# Tuning an antibody against an Asp23/Gls24 protein

The starting design is an antibody Fv that lies across several strands of its target, an Asp23/Gls24 family envelope stress response protein from Thermosipho. Nothing here is measured: both structures and outcomes come from a prediction model.

Target, possibly one domain of the protein: MEFEQGSINISDEVLKEIAFRSFIEILNPEEKDVKKLKKNIEIERTPDDNVIVYVKTVAPYGQSLVEFGKKIMKNISENIQRMTELQVTAVNVSITDVVEKIETAQKEEEE

Starting Fv: VH: QVQLKQSGAELVRPGASVKLSCKASGYDLTKGHINWLKKRPGQGLEWIARILPSFDIVYYNENFKDKATLTAEKSSSNVYMQLSSLTSEDSAVYFCARLIRVGPGSSTYILDVWGTGTTVTVSS VL: DIVMTQSQKFMSTSGGDRVSITCKTSQNVKKYVAWFQQKPGQSPKLLIYSASNRHTGVSDRFTGSGSGTEFIFTISYAQSEDLADYFCHQLYNLPYTFGAGTKLELK

Backbone model:
Amino acid sequence: MEFEQGSINISDEVLKEIAFRSFIEILNPEEKDVKKLKKNIEIERTPDDNVIVYVKTVAPYGQSLVEFGKKIMKNISENIQRMTELQVTAVNVSITDVVEKIETAQKEEEE
Amino acid sequence: QVQLKQSGAELVRPGASVKLSCKASGYDLTKGHINWLKKRPGQGLEWIARILPSFDIVYYNENFKDKATLTAEKSSSNVYMQLSSLTSEDSAVYFCARLIRVGPGSSTYILDVWGTGTTVTVSS
Amino acid sequence: DIVMTQSQKFMSTSGGDRVSITCKTSQNVKKYVAWFQQKPGQSPKLLIYSASNRHTGVSDRFTGSGSGTEFIFTISYAQSEDLADYFCHQLYNLPYTFGAGTKLELK
């Protein structure tokens, strides 16, 4: 981003951190050690310097998968735009599995 | 070091399907997109689709959305393109190519590494 | 779709001369044009990206310029190993599109 006195450059690692935190807010896992889930976030920049986010996740059983995905899309998009003023072109959410409860599935996976 | 190795030539009948493979070596397949392109004599390259393998995200050219299907097998570092309902118009050389960023934090992407191409011939 | 137009299908060289190939786009693509070299039976080789940046290992005899809708690719001193097809390609918007190519031939 250009300003009269210079420029501000926002790295993909910063964007990934914002997206990751926003994703965790929606996923709401019981376990505190969630750093490994950051690998499920990827950032792409468009030629117009807009942002595309890719998210891979499991979803809780018994609720709308579409609404779960939309919550993730909304929270990531809003937080990136609010914190960086970059436009988010898309948030692509891939639901790879359905689990009974996030705390149960996460305890099993850490093992 | 980075290589994309493509499967061998295919001779197929009209109406059949064929599955082409592109094996990545020398880099992590989960980084970047693998693209598929079609080359016919006397014509420019046509972009078919690209896949982000770790996310199973595929972007298709509208002209190929009913022709091509991309999948990935991360464990074997393979990306596949299936072509369905083959006609003589599908006879071509098909390339896979890696789309990556030129450097950390860059918004610039390039098709830097190309496979050797797979010739598909649809017999009449 | 963004149409990439290379008006010259063929160009000739006697060797040692300067060769320039023009690519025009149907829409503004800023600097997001790349140039490729392809020899018979081989896969394309990236030469220039972002209109003017040489890819790693590419000879400084190859240069690119332009922005927006008109781009020029230049070979400063054409050599026999430069006999090939050259085509432009845009990475600005999906679907990615390519020029039909310009074949550089020996006079």

H: and L: mark the antibody's heavy and light chains, and unprefixed residues belong to the target. Numbering is sequential along each chain.

CDR-H2 covers the strands around Y54 and K56, with H:R50 reaching the acidic E44. CDR-H3 meets D12, E44 and R45, while the light chain holds the loop at P47 and D48. This design is our initial baseline, and each candidate is built on and compared with the baseline of the moment.

## The strand face and the P47 loop

What does H:H33→R + H:F55→L do? The histidine only grazes E44 and Y54. The phenylalanine lies across N40, I41, E42, Y54, V55 and K56, and its backbone hydrogen-bonds to S94.

Result: Computed binding goes down, and the model cannot place the antibody reliably. Leucine may cover too little of this broad patch, though the arginine could also be responsible.

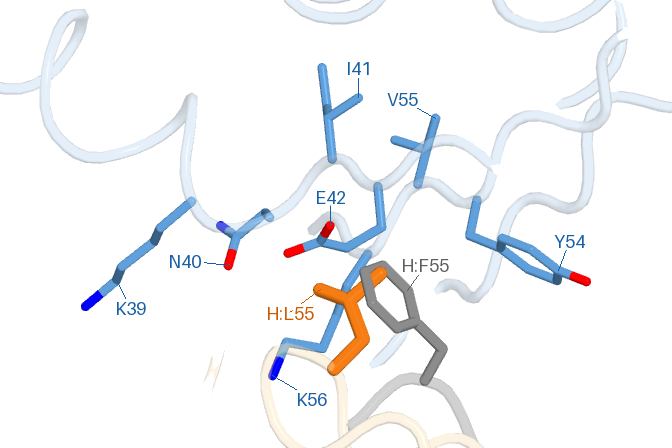
H:F55→L near N40, E42, Y54 and K56, with the old side chain gray, the new one orange and target residues blue. These views use one predicted model apiece and draw its polar contacts as dashes; some don't hold up in repeat predictions, and the text doesn't count them.

How does L:Y32→D fare? The tyrosine rests against P47 and hydrogen-bonds to its backbone.

Result: The pose becomes uncertain and computed binding drops. Aspartate probably offers proline too little surface, and it brings negative charge toward a loop containing D48.

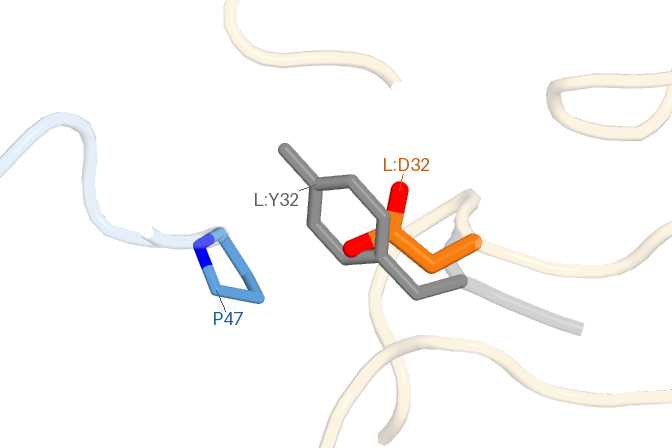
L:Y32→D beside P47.

What about H:I57→L + L:Y92→F? The isoleucine leans on Y54. The tyrosine touches P47 and D48, hydrogen-bonding to the latter.

Result: Computed binding falls, with no dependable pose. Phenylalanine lacks the hydroxyl that suits D48, a plausible cost, but the two mutations cannot be separated.

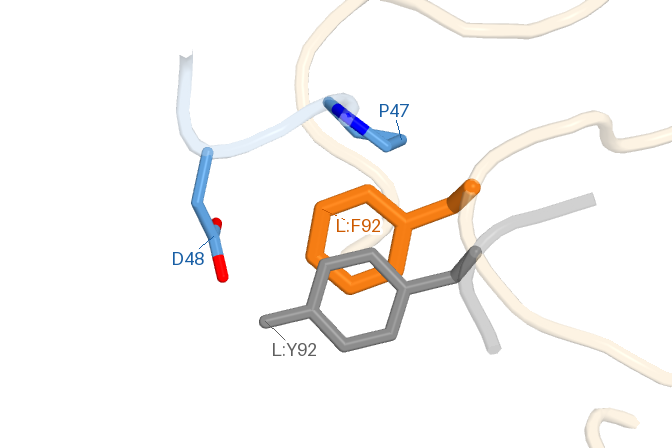
L:Y92→F beside P47 and D48.

What happens with H:H33→D + H:F55→Y? These replace the histidine skimming E44 and Y54 and the ring spanning the strands.

Result: Computed binding stays about level, so the baseline stands. The aspartate finds no lasting partner. Tyrosine keeps most of the old ring's contacts, though not N40 or I41, suggesting that another aromatic is tolerated.

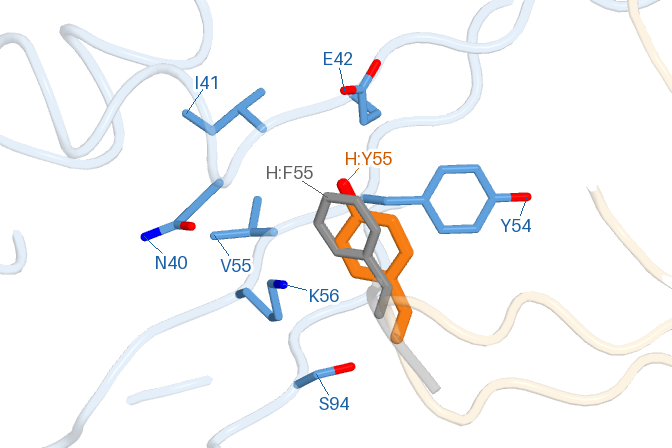
H:F55→Y among N40, I41, E42, Y54 and K56.

## CDR-H1, CDR-H3 and their neighbors

Where does H:H33→F + H:P104→D lead? The histidine has only its faint contacts with E44 and Y54, and the proline has no steady ones.

Result: Computed binding goes up, and this becomes the baseline. H:F33 settles against E44 and Y54, H:D104 hydrogen-bonds to the backbone of D12 despite their like charges, and H:S107 now meets R45. Fuller packing, the new bond or both may explain the gain.

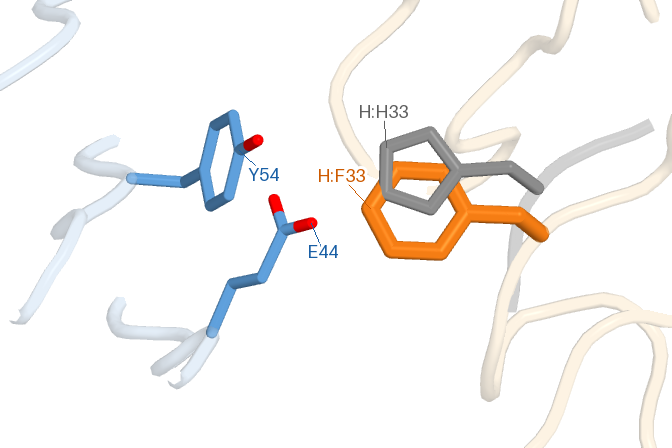
H:H33→F beside E44 and Y54.

Does H:D28→T + H:I57→G matter? The aspartate has no persistent target contact, while the isoleucine sits against Y54.

Result: There is little change in computed binding, and neither mutation is kept. Neither new residue engages the target, so isoleucine's contact with Y54 looks dispensable.

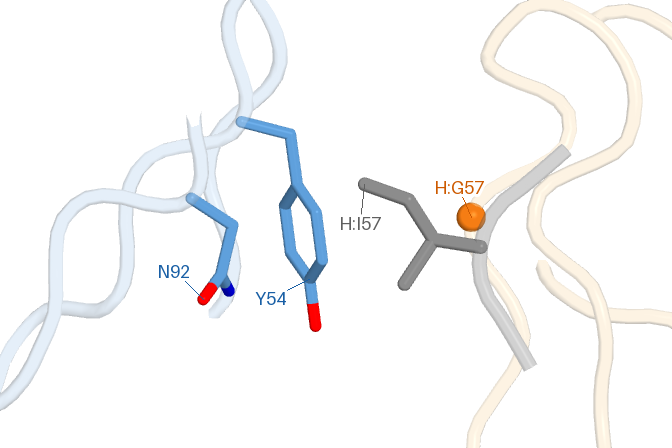
H:I57→G near Y54 and N92.

What comes of H:Y109→Q? This tyrosine lies against E44 and hydrogen-bonds to the backbone of R45.

Result: Computed binding holds roughly steady, leaving the baseline in place. Glutamine only brushes both residues, which suggests the tyrosine contributes less than its contacts imply.

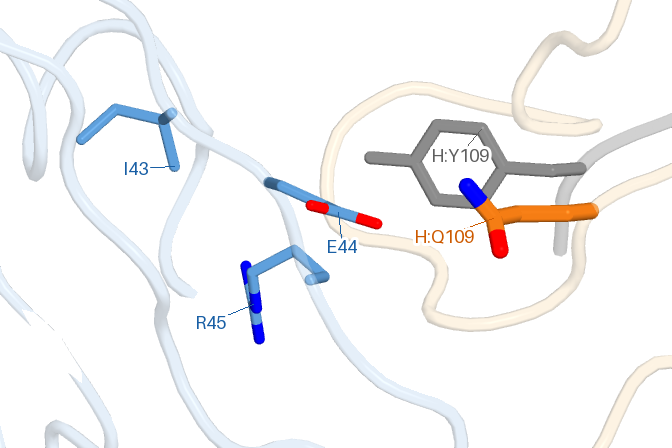
H:Y109→Q beside E44 and R45.

How about H:S54→D + H:R101→K? The serine makes a backbone hydrogen bond with K56. The arginine touches D12, forms a salt bridge with it and bonds to the backbone of I43.

Result: Up goes computed binding, giving a new baseline. H:D54 forms a salt bridge with K56, H:K101 keeps both polar links, and the H:G105 backbone bonds to D12. The added charge pair is a likely contributor, though neither mutation is tested alone.

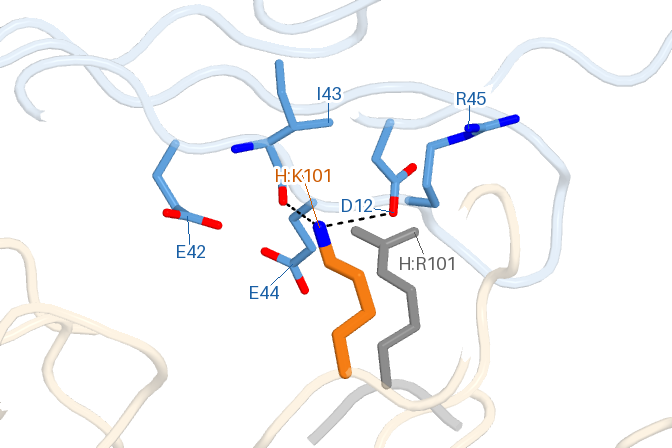
H:R101→K near D12 and I43.

## CDR-H2 around Y54 and K56

What does H:I57→N change? In this baseline, the isoleucine touches both Y54 and N92.

Result: Computed binding rises, and asparagine joins the baseline. It touches only Y54, and H:Y59 loses its hold on that residue, so the contacts do not explain the improvement.

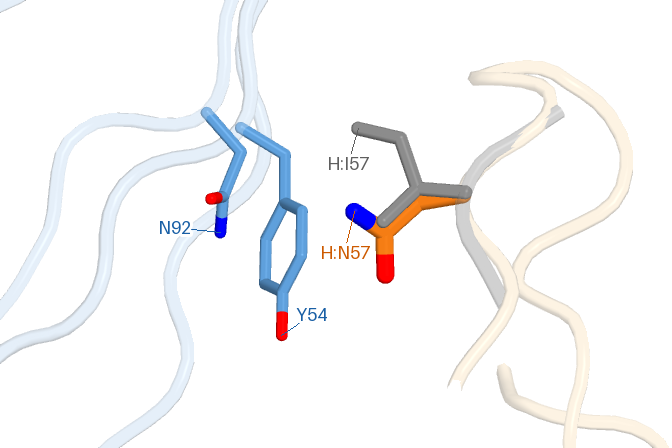
H:I57→N near Y54 and N92.

What follows from H:L52→Y + H:D54→W + H:G105→L? The leucine contacts E42 and Y54, the aspartate pairs with K56, and the glycine backbone bonds to D12.

Result: All three enter the baseline as computed binding climbs. H:W54 lies against K39 and K56 and hydrogen-bonds to N40 and the K39 backbone, while its own backbone bonds to K56. H:Y52 keeps leucine's partners, but H:L105 makes no stable contact and H:D104 loses its bond to D12. Tryptophan's wider reach may outweigh the lost salt bridge, since lysine's long hydrocarbon stem suits a flat ring.

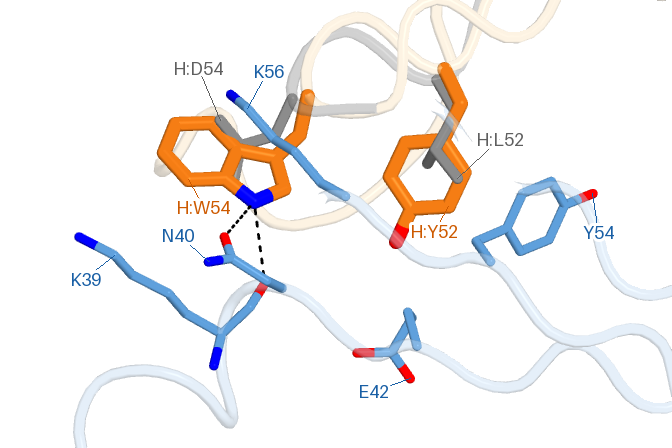
H:D54→W and H:L52→Y among K39, N40, E42, Y54 and K56.

And H:W54→Q by itself? It replaces the ring that engages K39, N40 and K56.

Result: Computed binding declines. Only the hydrogen bond to the K39 backbone survives, which supports the idea that tryptophan's broad surface and additional bonds matter.

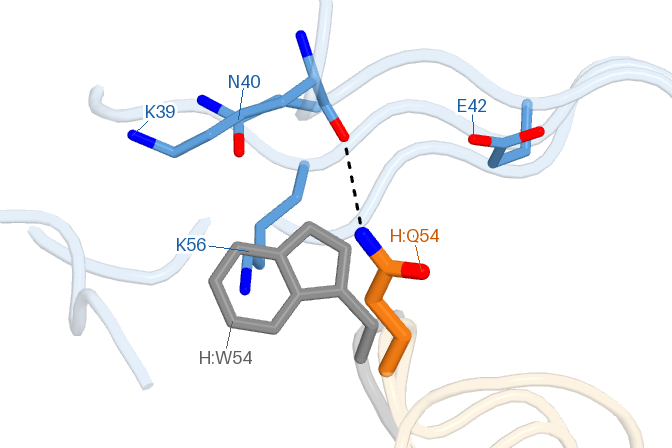
H:W54→Q near K39, N40 and K56.

## Across both chains

What is the effect of H:Y52→L + H:K101→F + L:Y32→F? H:Y52 touches E42 and Y54, the lysine pairs with D12, and L:Y32 rests on P47.

Result: Computed binding goes down sharply. L:F32 still meets P47, but H:L52 loses E42 and H:F101 scarcely reaches D12. Removing that acid's positive partner is a likely cost, perhaps compounded by the other mutations.

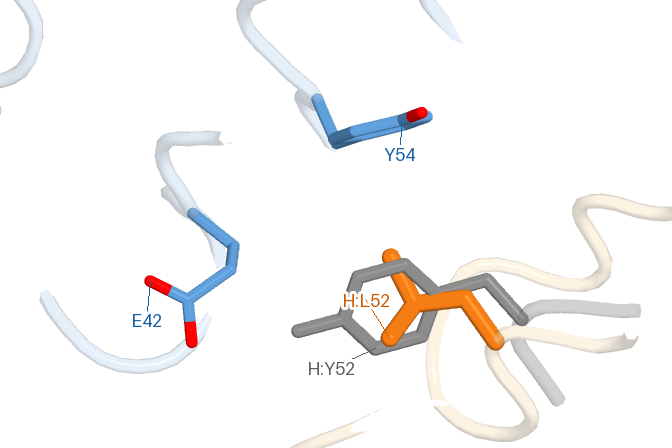
H:Y52→L beside E42 and Y54.

How does H:F55→I play out? The phenylalanine still spans N40 through E42 and Y54 through K56.

Result: This lowers computed binding. Isoleucine keeps the second stretch and touches S94 but gives up the first, and H:W54 loses its bond to K39. A flat ring seems better able to bridge the strands.

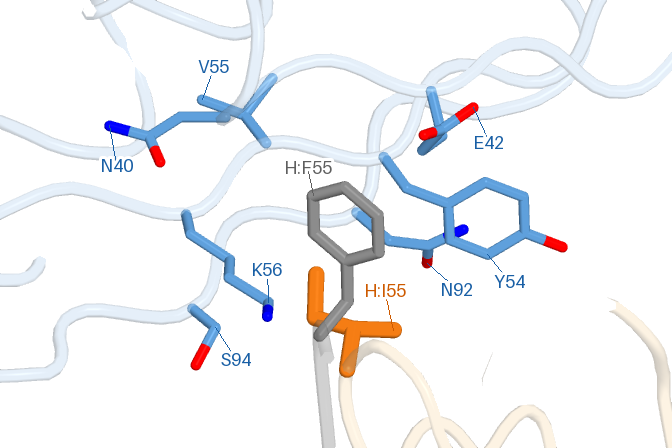
H:F55→I among N40, E42, Y54, K56 and S94.

What about H:R50→K + H:W54→D + H:Y109→W? The arginine forms a salt bridge with E44, the tryptophan engages K39, N40 and K56, and the tyrosine lies against E44.

Result: A large fall in computed binding follows. H:W109 maintains contact with E44, but the shorter H:K50 hardly reaches it. H:D54 regains the K56 salt bridge while leaving K39 and N40 uncovered. Both losses plausibly contribute.

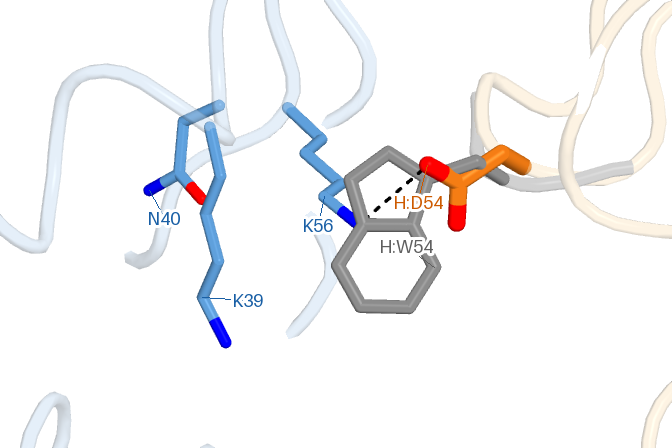
H:W54→D near K39, N40 and K56.

What does L:Y92→I bring? The tyrosine touches P47 and hydrogen-bonds to D48.

Result: Computed binding weakens. Isoleucine retains P47 but cannot bond to D48. As with the earlier phenylalanine, the missing hydroxyl is a likely reason.

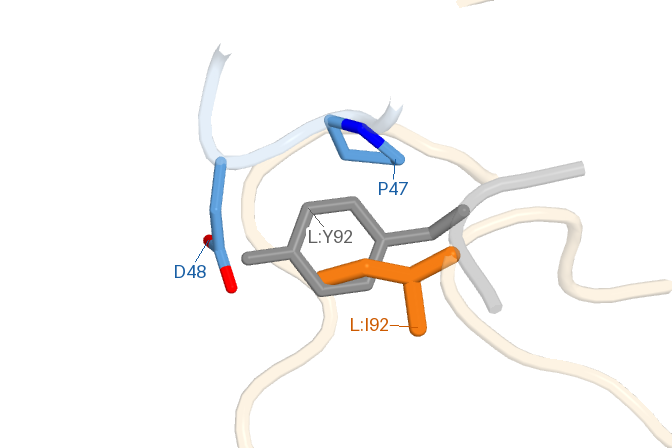
L:Y92→I beside P47 and D48.

How does H:Y52→L + H:N57→G turn out? Both old residues touch Y54, and the tyrosine also reaches E42.

Result: Computed binding goes down. Leucine keeps only Y54 and glycine has no regular contact. Thinner coverage of the strands may be the cause, with neither mutation isolated.

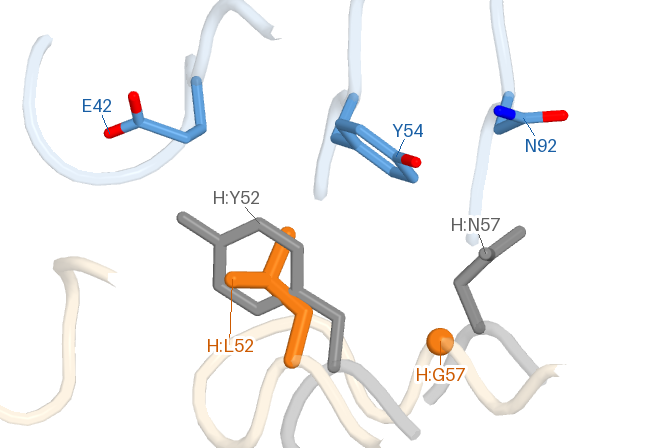
H:Y52→L and H:N57→G near E42, Y54 and N92.

## What this target wants

The best design carries H:H33→F + H:L52→Y + H:S54→W + H:I57→N + H:R101→K + H:P104→D + H:G105→L. Its computed binding is far above the start's, and its interface is predicted with confidence.

Final Fv: VH: QVQLKQSGAELVRPGASVKLSCKASGYDLTKGFINWLKKRPGQGLEWIARIYPWFDNVYYNENFKDKATLTAEKSSSNVYMQLSSLTSEDSAVYFCARLIKVGDLSSTYILDVWGTGTTVTVSS VL: DIVMTQSQKFMSTSGGDRVSITCKTSQNVKKYVAWFQQKPGQSPKLLIYSASNRHTGVSDRFTGSGSGTEFIFTISYAQSEDLADYFCHQLYNLPYTFGAGTKLELK

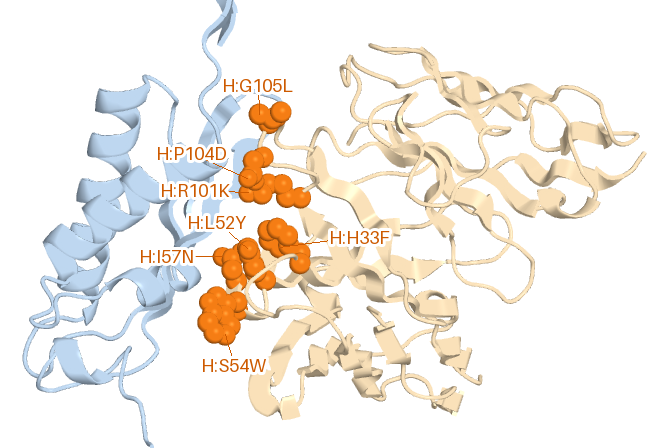
The whole final complex, with the target pale blue, the binder pale orange and side chains that differ from the start as orange spheres.

The predictions favor aromatic coverage of the strands. The clearest cases are H:W54 against K39, N40 and K56, and H:F55 stretching from N40 to K56. H:F33 and H:Y52 add rings around Y54, though their evidence comes from combined mutations. Beside them, polar H:N57 is preferred to isoleucine.

The modelled interface also gives the target's acids partners: H:R50 for E44, H:K101 for D12, and both L:K30 and the L:Y92 hydroxyl for D48. L:Y32 supplies a ring for P47, while H:Y109 appears more negotiable.

The predictions argue against shrinking H:W54, making H:F55 aliphatic, placing an acid at L:Y32 or removing the L:Y92 hydroxyl. Breaking the salt bridges to D12 or E44 also looks risky, since each loss accompanies a steep computed decline.